# Nanobody design against a Heliobacterium pyridoxamine 5'-phosphate oxidase

The target, pyridoxamine 5'-phosphate oxidase from Heliobacterium: MKEAIEFLNAHKTGCFATVENGKPRVRPWAFMLEDGGKFWFCTANNKDVYRQLKENPHMEFTSWEVFTIFRISGEVKFSQDIEMKKKILEENPGLKSLYGANDPVFEIFYLEHGNISFAGKTYEF

The starting nanobody, numbered sequentially rather than by an antibody scheme: QVQLQESGGGLVQPGGSLRLSCAASGTISGLDNMGWYRQAPGKERELVASILDFVPITYAESVEGRFTISRDNVKNTLYLQMNSLKPEDTAMYYCRDLETDSWGQGTQVTVSS

Modelled complex:
């Protein structure tokens, strides 16, 4: 799993899938960071992604390079941890120019349990 | 339908700075798929910087490290901070909403000694 996380950190931009009324929705999105076995992402509470995840927490994210594919899936949990919001913004300077840690619309969420697929191997965590 | 209005252009010496603004109206949910473009005389319009919310910001290679895109979510305003300006940056600058393919009227930036 170390190699899968290294790949994810090198290829943070990909496609993020959610469910809306039993139908798939997908858009480009970025992974933020892994910390303590949690895989962190963010959104804003005025976005379709937020509404969709609040109604159905199932997601899948994929990123890739040439013929190498990473996938992660599971059920997300939202967090109000201000210190984690600050960490995410500090590690992602472009995002910091668009949102502040205290912006009431800025939301963070994570996967703590799920499945990773990478380089022909599958990991349950 | 979104309406876009650029401002902040002007005449500046090489090495100077300008901050462009793009005020949006008609779209409440914000500026999450937006771009700054420029068109120099006799040339085609080219991408300068773009945002897609929660995806890393894209900059043209010629402006990377000198220009910064940012946003005020309360004012529904997109910004382009332009530092270390060069004569090659002289152009009409436009903001664009990529979701609706809407353009502003443009603001002129002229970098001249």
């Amino acid at each position: 799993m170390k190699e899968a996380i290294e790949f994810l950190n090198a290829h943070k931009t990909g496609c993020f899938a959610t469910v809306e009324n039993g139908k798939p929705r997908v858009r480009p999105w970025a992974f933020m960071l892994e910390d303590g076995g949690k895989f962190w992402f963010c959104t804003a509470n005025n976005k379709d992604v937020y509404r969709q995840l609040k109604e159905n927490p199932h997601m899948e994210f994929t990123s890739w390079e040439v013929f190498t594919i990473f996938r992660i899936s599971g059920e997300v949990k939202f967090s109000q941890d201000i210190e984690m919001k600050k960490k995410i913004l500090e590690e992602n300077p472009g995002l910091k120019s668009l949102y502040g840690a205290n912006d009431p619309v800025f939301e963070i969420f994570y996967l703590e349990h799920g499945n990773i697929s990478f380089a022909g191997k599958t990991y349950e965590f | 339908q979104v309406q876009l209005q650029e401002s902040g252009g002007g005449l500046v010496q090489p090495g100077g700075s300008l901050r462009l603004s793009c005020a949006a109206s008609g779209t409440i949910s914000g500026l999450d798929n937006m771009g700054w473009y420029r068109q120099a005389p006799g040339k085609e319009r080219e991408l300068v910087a773009s945002i897609l919310d929660f995806v890393p910001i894209t900059y043209a290679e010629s402006v990377e490290g000198r220009f910064t895109i940012s946003r005020d979510n309360v004012k529904n305003t997109l910004y382009l901070q332009m530092n270390s300006l060069k004569p090659e940056d002289t152009a009409m600058y436009y903001c664009r909403d990529l979701e609706t393919d809407s353009w502003g009227q443009g603001t002129q930036v002229t970098v001249s000694s």

All structures and outcomes here were computed, and none was checked by experiment.

## Trial 1

With alanine in place of Ile57 in CDR2, the nanobody was predicted to bind worse than its parent, the starting design. Isoleucine had rested against the target's Gly94, whereas alanine made no lasting contact, probably for lack of reach. The binder's Asp53 also lost its hydrogen bond to target Tyr99. The change was dropped.

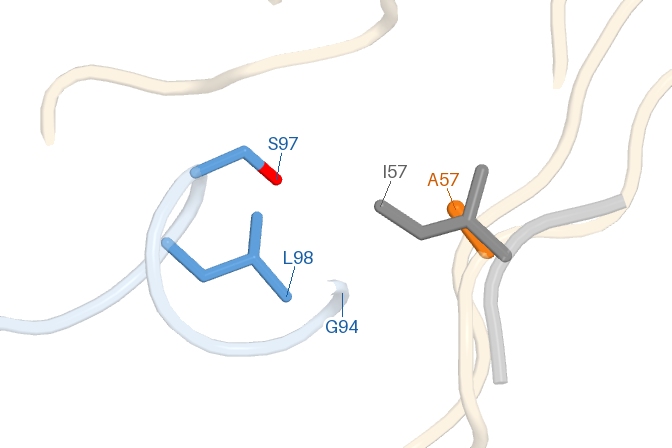
Alanine in place of Ile57 near Gly94, Ser97 and Leu98, with the old side chain gray, the new one orange and target residues blue. Here and below, any dashes link polar atoms that lie close in one sampled model; the text follows the consensus of the predictions, so the two can differ.

## Trial 2

Alanine in place of Gly30 in CDR1 and glutamine in place of Pro56 in CDR2 gave a design predicted to bind better. Binder position 30 had no stable contact before or after, and glutamine gave up the proline's contact with target Thr13. These contacts did not explain the gain, and neither change was tested alone. Both were carried forward.

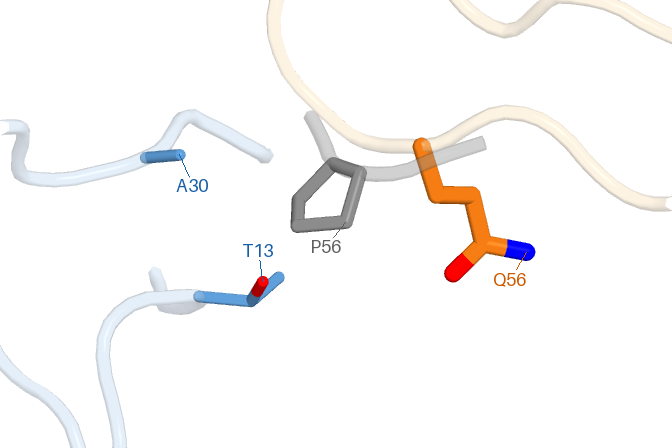
Glutamine in place of Pro56, with the target's Thr13 and Ala30.

## Trial 3

Glutamate in place of Asp32 in CDR1, with asparagine in place of Phe54 in CDR2, was predicted to bind worse. Glutamate still touched target Lys47 but lost the salt bridge. Phenylalanine had nestled among the target's Trp29, Cys42, Thr43, Ala44, Lys47, Leu95, Tyr99 and Phe106. The smaller, polar asparagine retained only Trp29, Cys42 and a backbone hydrogen bond to target Ala30, perhaps a poor trade in this largely nonpolar pocket. The parent stayed.

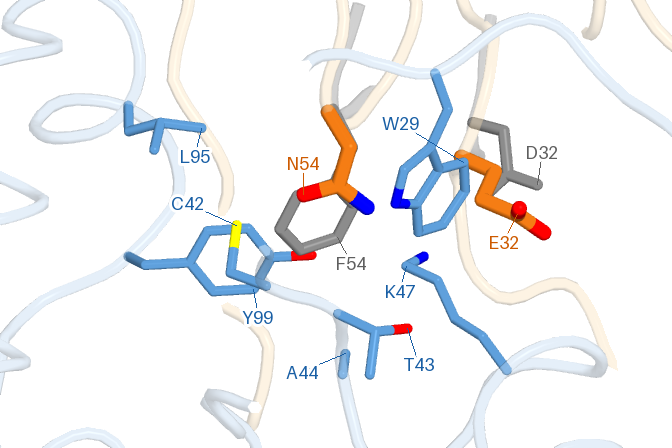
Asparagine in place of Phe54 and glutamate in place of Asp32, near target Trp29, Cys42 and Lys47.

## Trial 4

The design with glutamine in place of Phe54 and tyrosine in place of Ile57 was predicted to bind far worse. It could not be placed reliably on the target, so its contacts were unknown. A polar amide in the pocket, or a bulky ring where isoleucine had met target Gly94 and Leu98, might have been responsible. Neither change was kept.

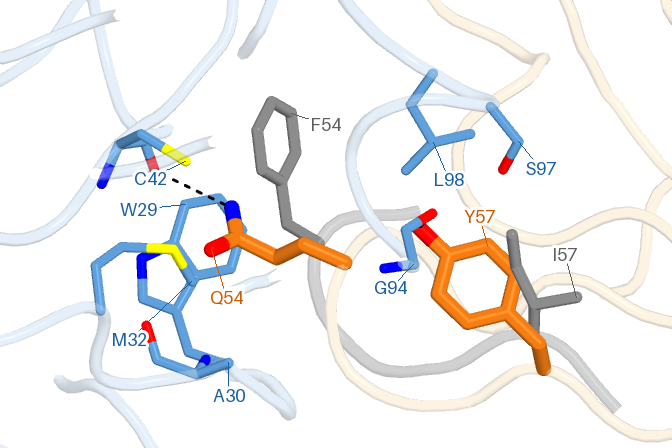
Glutamine in place of Phe54 and tyrosine in place of Ile57, near target Trp29, Cys42, Gly94 and Leu98.

## Trial 5

Serine in place of Phe54, on its own, was predicted to bind far worse. The ring's extensive packing gave way to a backbone hydrogen bond with target Tyr99, while the binder's Asp53 and Asn73 stopped packing against that tyrosine. Serine apparently surrendered the pocket with too little in compensation, and it was discarded.

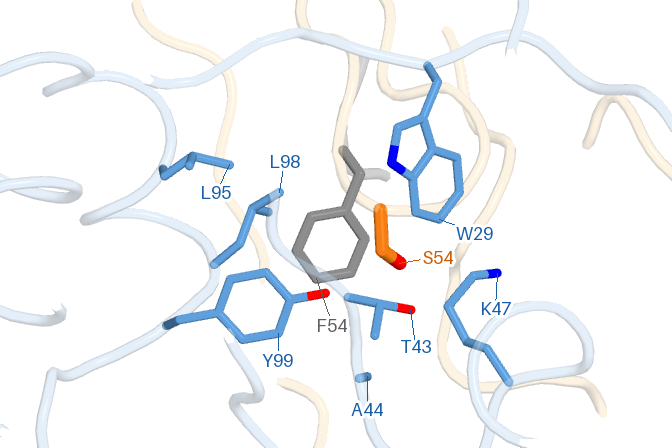
Serine in place of Phe54, among target Trp29, Lys47, Leu95 and Tyr99.

## Trial 6

Leucine in place of Ile51, leucine in place of Asp53 and valine in place of Ile57, all in CDR2, were together predicted to bind far worse. No dependable binding geometry emerged. In the parent, both isoleucines had touched target Leu98, and Asp53 had formed a salt bridge with Lys47 and a hydrogen bond with Tyr99. Leucine's side chain can do neither, making it a plausible but unproven cause. The parent was retained.

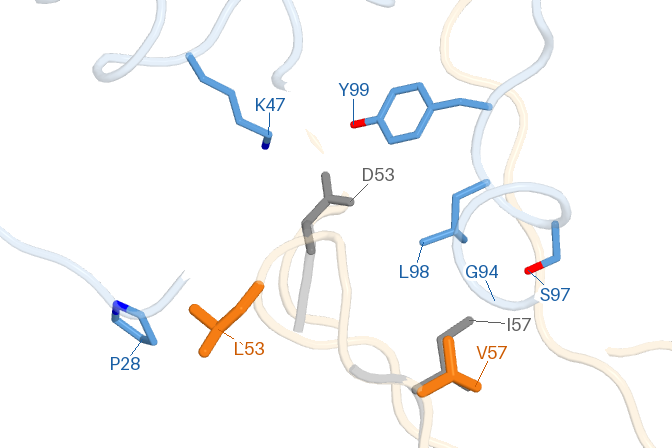
Leucine in place of Asp53 and valine in place of Ile57, laid onto the parent's pose near target Lys47, Leu98 and Tyr99.

## Trial 7

A variant carrying tryptophan in place of Asp32, proline in place of Val55 in CDR2 and leucine in place of Ile57 was predicted to bind far worse. Tryptophan replaced the salt bridge with packing against target Ala44, Asn46, Lys47 and Tyr99. The nanobody shifted, moving position 55 from target Pro28 to Leu95 and position 57 from Gly94 and Leu98 to Ser97. The binder's Asp53 lost its hold on Tyr99. The new contacts seemingly could not offset the displacement, and the variant was set aside.

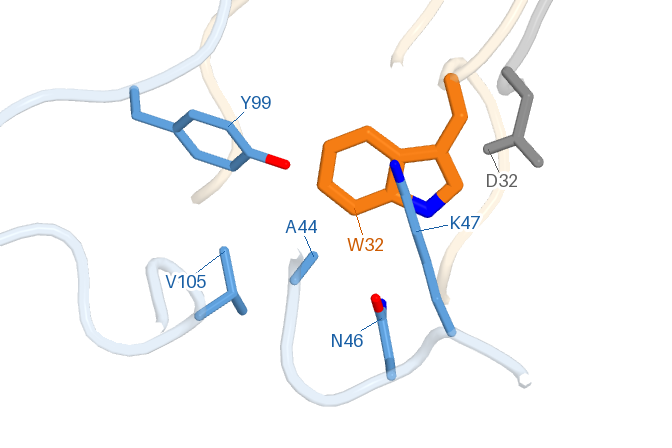
Tryptophan in place of Asp32, beside target Ala44, Asn46, Lys47 and Tyr99.

## Trial 8

With histidine in place of Asp32 and tyrosine in place of Phe54, the nanobody was predicted to bind far worse. Its position on the target was too uncertain to assign contacts. Histidine removed a negative charge beside target Lys47, and tyrosine added a hydroxyl that the pocket might not accommodate, but their effects could not be separated. Both were dropped.

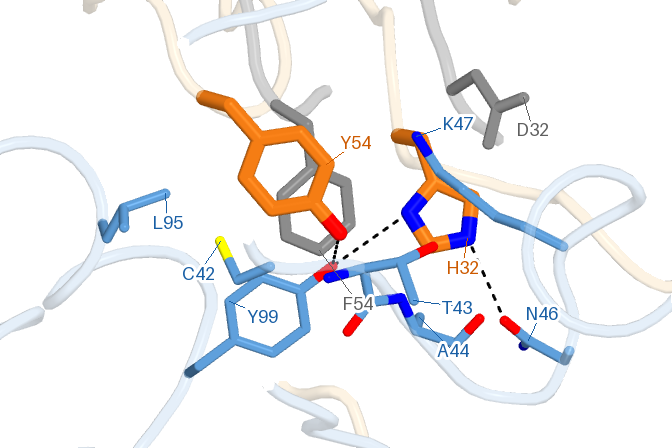
Tyrosine in place of Phe54 and histidine in place of Asp32, near target Cys42, Lys47 and Tyr99.

## Trial 9

Tyrosine in place of Asp53, leucine in place of Phe54 and valine in place of Ile57 yielded a design predicted to bind worse. The nanobody settled differently: tyrosine lay against target Arg27, Pro28 and Trp29 rather than Lys47 and Tyr99, and leucine left most of the pocket for Leu98, with a backbone hydrogen bond to Tyr99. Valine preserved the contacts with Gly94 and Leu98. The binder's framework Arg71 lost its backbone bond to target Ser97, suggesting that the disturbance spread beyond the loop. The parent stood.

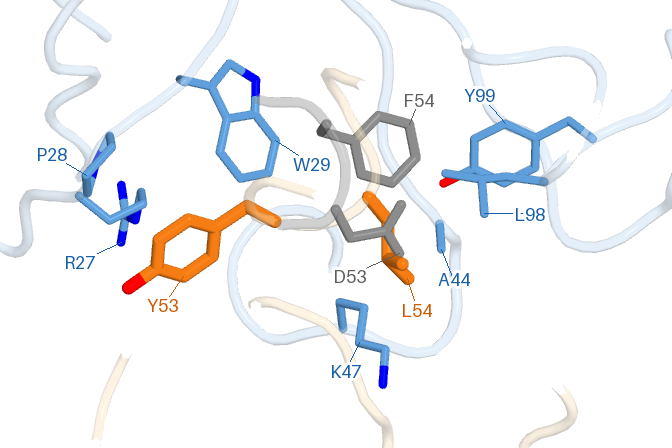
Leucine in place of Phe54 and tyrosine in place of Asp53, near target Arg27, Trp29, Leu98 and Tyr99.

## Trial 10

Proline in place of Phe54 was predicted to bind better. It touched only target Trp29, abandoning the rest of the pocket and the backbone bond to Ala30. Nearby, the binder's Asp32, Asp53 and Val55 gained packing against target Lys47, Leu98 and Thr13, respectively, although Asp53 lost packing against Lys47 and Asn73 against Tyr99. Proline restricts the backbone, so it may have held CDR2 in a favorable shape, a compensation serine could not offer. This design became the parent.

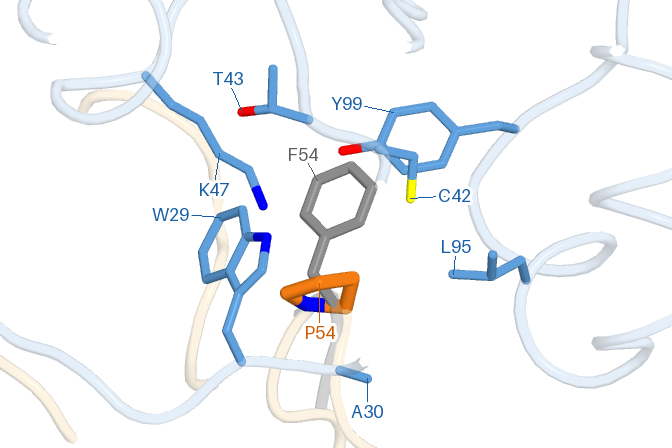
Proline in place of Phe54, with target Trp29, Cys42, Leu95 and Tyr99.

## Trial 11

Tyrosine in place of Asn33 in CDR1, isoleucine in place of Val55 and proline in place of Ile57 were jointly predicted to bind better. Tyrosine grazed target Arg27, where asparagine had made no stable contact. Isoleucine kept valine's contacts with Thr13, Pro28 and Trp29, and position 57 moved from Leu98 to Gly94. The binder's Gln56 now met target Asn92 and Gly94, hydrogen-bonding to the latter's backbone. A stiffer loop may have positioned it, though no single change could be credited. All three were carried forward.

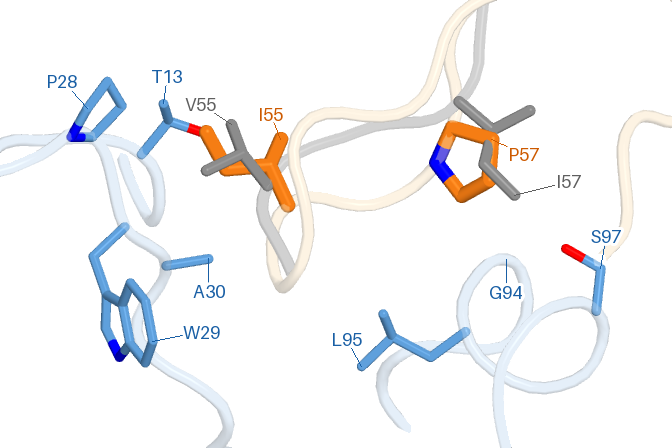
Isoleucine in place of Val55 and proline in place of Ile57, near target Thr13, Pro28, Trp29 and Gly94.

## Trial 12

Aspartate in place of Ile28 in CDR1, with glutamate in place of Asp32, was predicted to bind about as well as the parent. Position 28 had no persistent target contact in either form. Glutamate again touched target Lys47 without a salt bridge, suggesting that this charge pair mattered little here. The parent was kept.

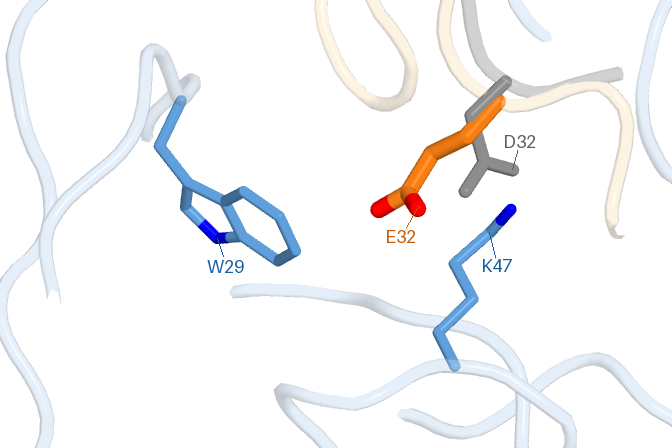
Glutamate in place of Asp32, with target Trp29 and Lys47.

## Trial 13

The combination of arginine in place of Pro54 and isoleucine in place of Pro57 was predicted to bind far worse. Arginine reached beyond target Trp29 to Cys42 and Thr43 and hydrogen-bonded to Tyr99, while isoleucine still touched Gly94. However, the binder's Asp53 lost its salt bridge to Lys47 and its contact with Leu98, and Gln56 left Asn92. Removing both prolines may have loosened the loop, or the added positive charge may have been unwelcome near Lys47. Neither change was adopted.

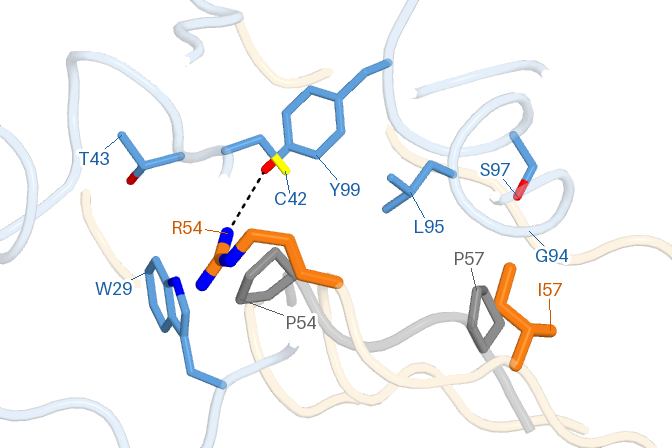
Arginine in place of Pro54 and isoleucine in place of Pro57, near target Trp29, Cys42, Gly94 and Tyr99.

## Trial 14

With glutamate in place of Tyr33 and leucine in place of Pro54, the design was predicted to bind far worse. Glutamate lost the faint contact with target Arg27. Leucine added Thr43, Lys47 and Tyr99 to the Trp29 contact, but the binder's Asp32, Asp53 and Gln56 lost packing against target Lys47, Leu98 and Leu95, respectively. Partly refilling the pocket perhaps could not replace proline's restraint, though glutamate may have contributed. The parent remained.

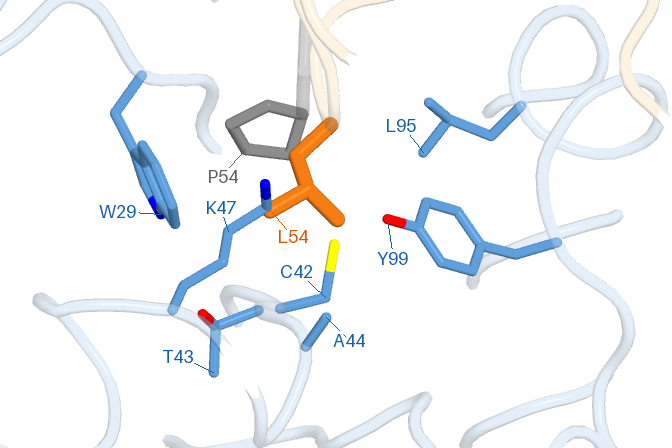
Leucine in place of Pro54, among target Trp29, Thr43, Lys47 and Tyr99.

## Trial 15

Leucine in place of Gln56 was predicted to bind worse. It lay against target Asn92, Gly94 and Leu95 just as glutamine had, but could not hydrogen-bond to the Gly94 backbone. That bond was the likeliest source of the difference, and glutamine was retained.

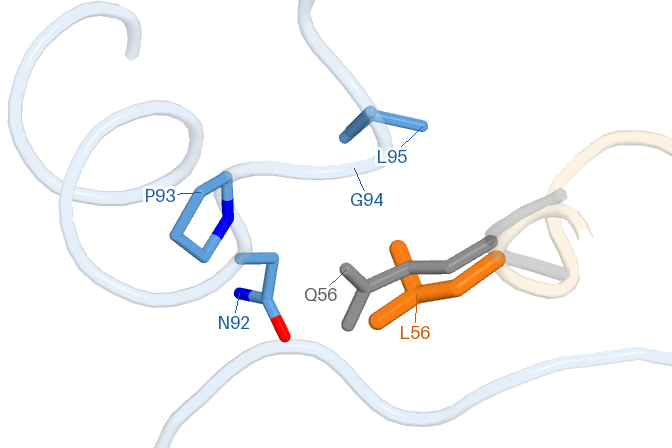
Leucine in place of Gln56, beside target Asn92, Pro93, Gly94 and Leu95.

## Trial 16

Serine in place of Asp32 left predicted binding essentially unchanged. Aspartate's packing and salt bridge with target Lys47 dwindled to a glancing contact, again suggesting that this pairing was dispensable. The parent was not replaced.

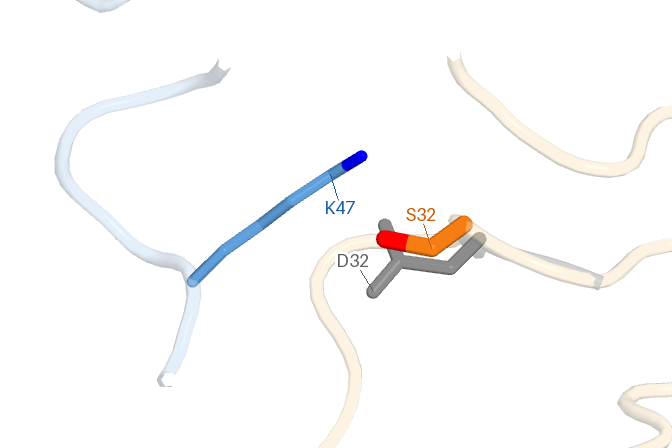
Serine in place of Asp32, next to target Lys47.

## What the predictions favored

The best design came from trial 11. It carried Ala30, Tyr33, Pro54, Ile55, Gln56 and Pro57, and was predicted to bind far better than the start, with a confidently modelled interface.

Its sequence: QVQLQESGGGLVQPGGSLRLSCAASGTISALDYMGWYRQAPGKERELVASILDPIQPTYAESVEGRFTISRDNVKNTLYLQMNSLKPEDTAMYYCRDLETDSWGQGTQVTVSS

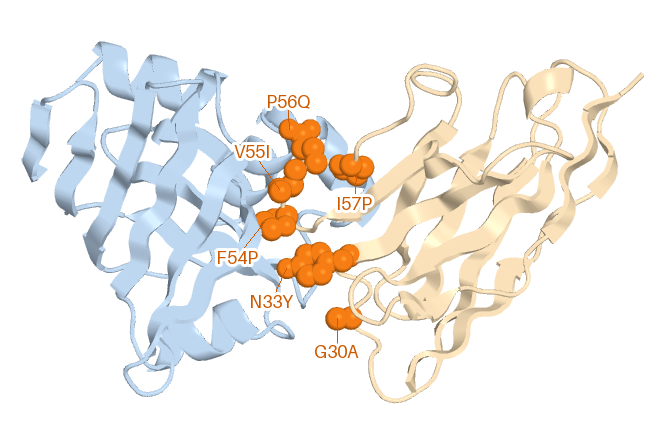
The final complex, with the target pale blue, the binder pale orange and side chains that differ from the start as orange spheres.

CDR2 carried much of the interface. The predictions favored aspartate at binder position 53, pairing with target Lys47 and Tyr99, and proline at 54 against Trp29, with pocket-filling phenylalanine the runner-up. They favored a branched nonpolar residue at 55 against Thr13, Pro28 and Trp29, a hydrogen-bonding glutamine at 56 for the Gly94 backbone, and proline at 57, although the changes at 55 and 57 were never isolated.

The binder's Ile51 and framework Ile69, Ser70, Arg71 and Asn73 held the target's Ser97 to Tyr99 stretch, with Asn73 also reaching Asp103 and Val105. These framework residues were never varied. Binder position 32 tolerated serine or glutamate in the final background.

The predictions argued against serine at 54, leucine at 56 and alanine at 57. In combined changes, they also disfavored replacing Asp53, aromatic rings at 32, and asparagine, glutamine, tyrosine, leucine or arginine at 54. Overall, they seemed to favor a well-shaped CDR2 with intact polar anchors over one that merely touched more of the target.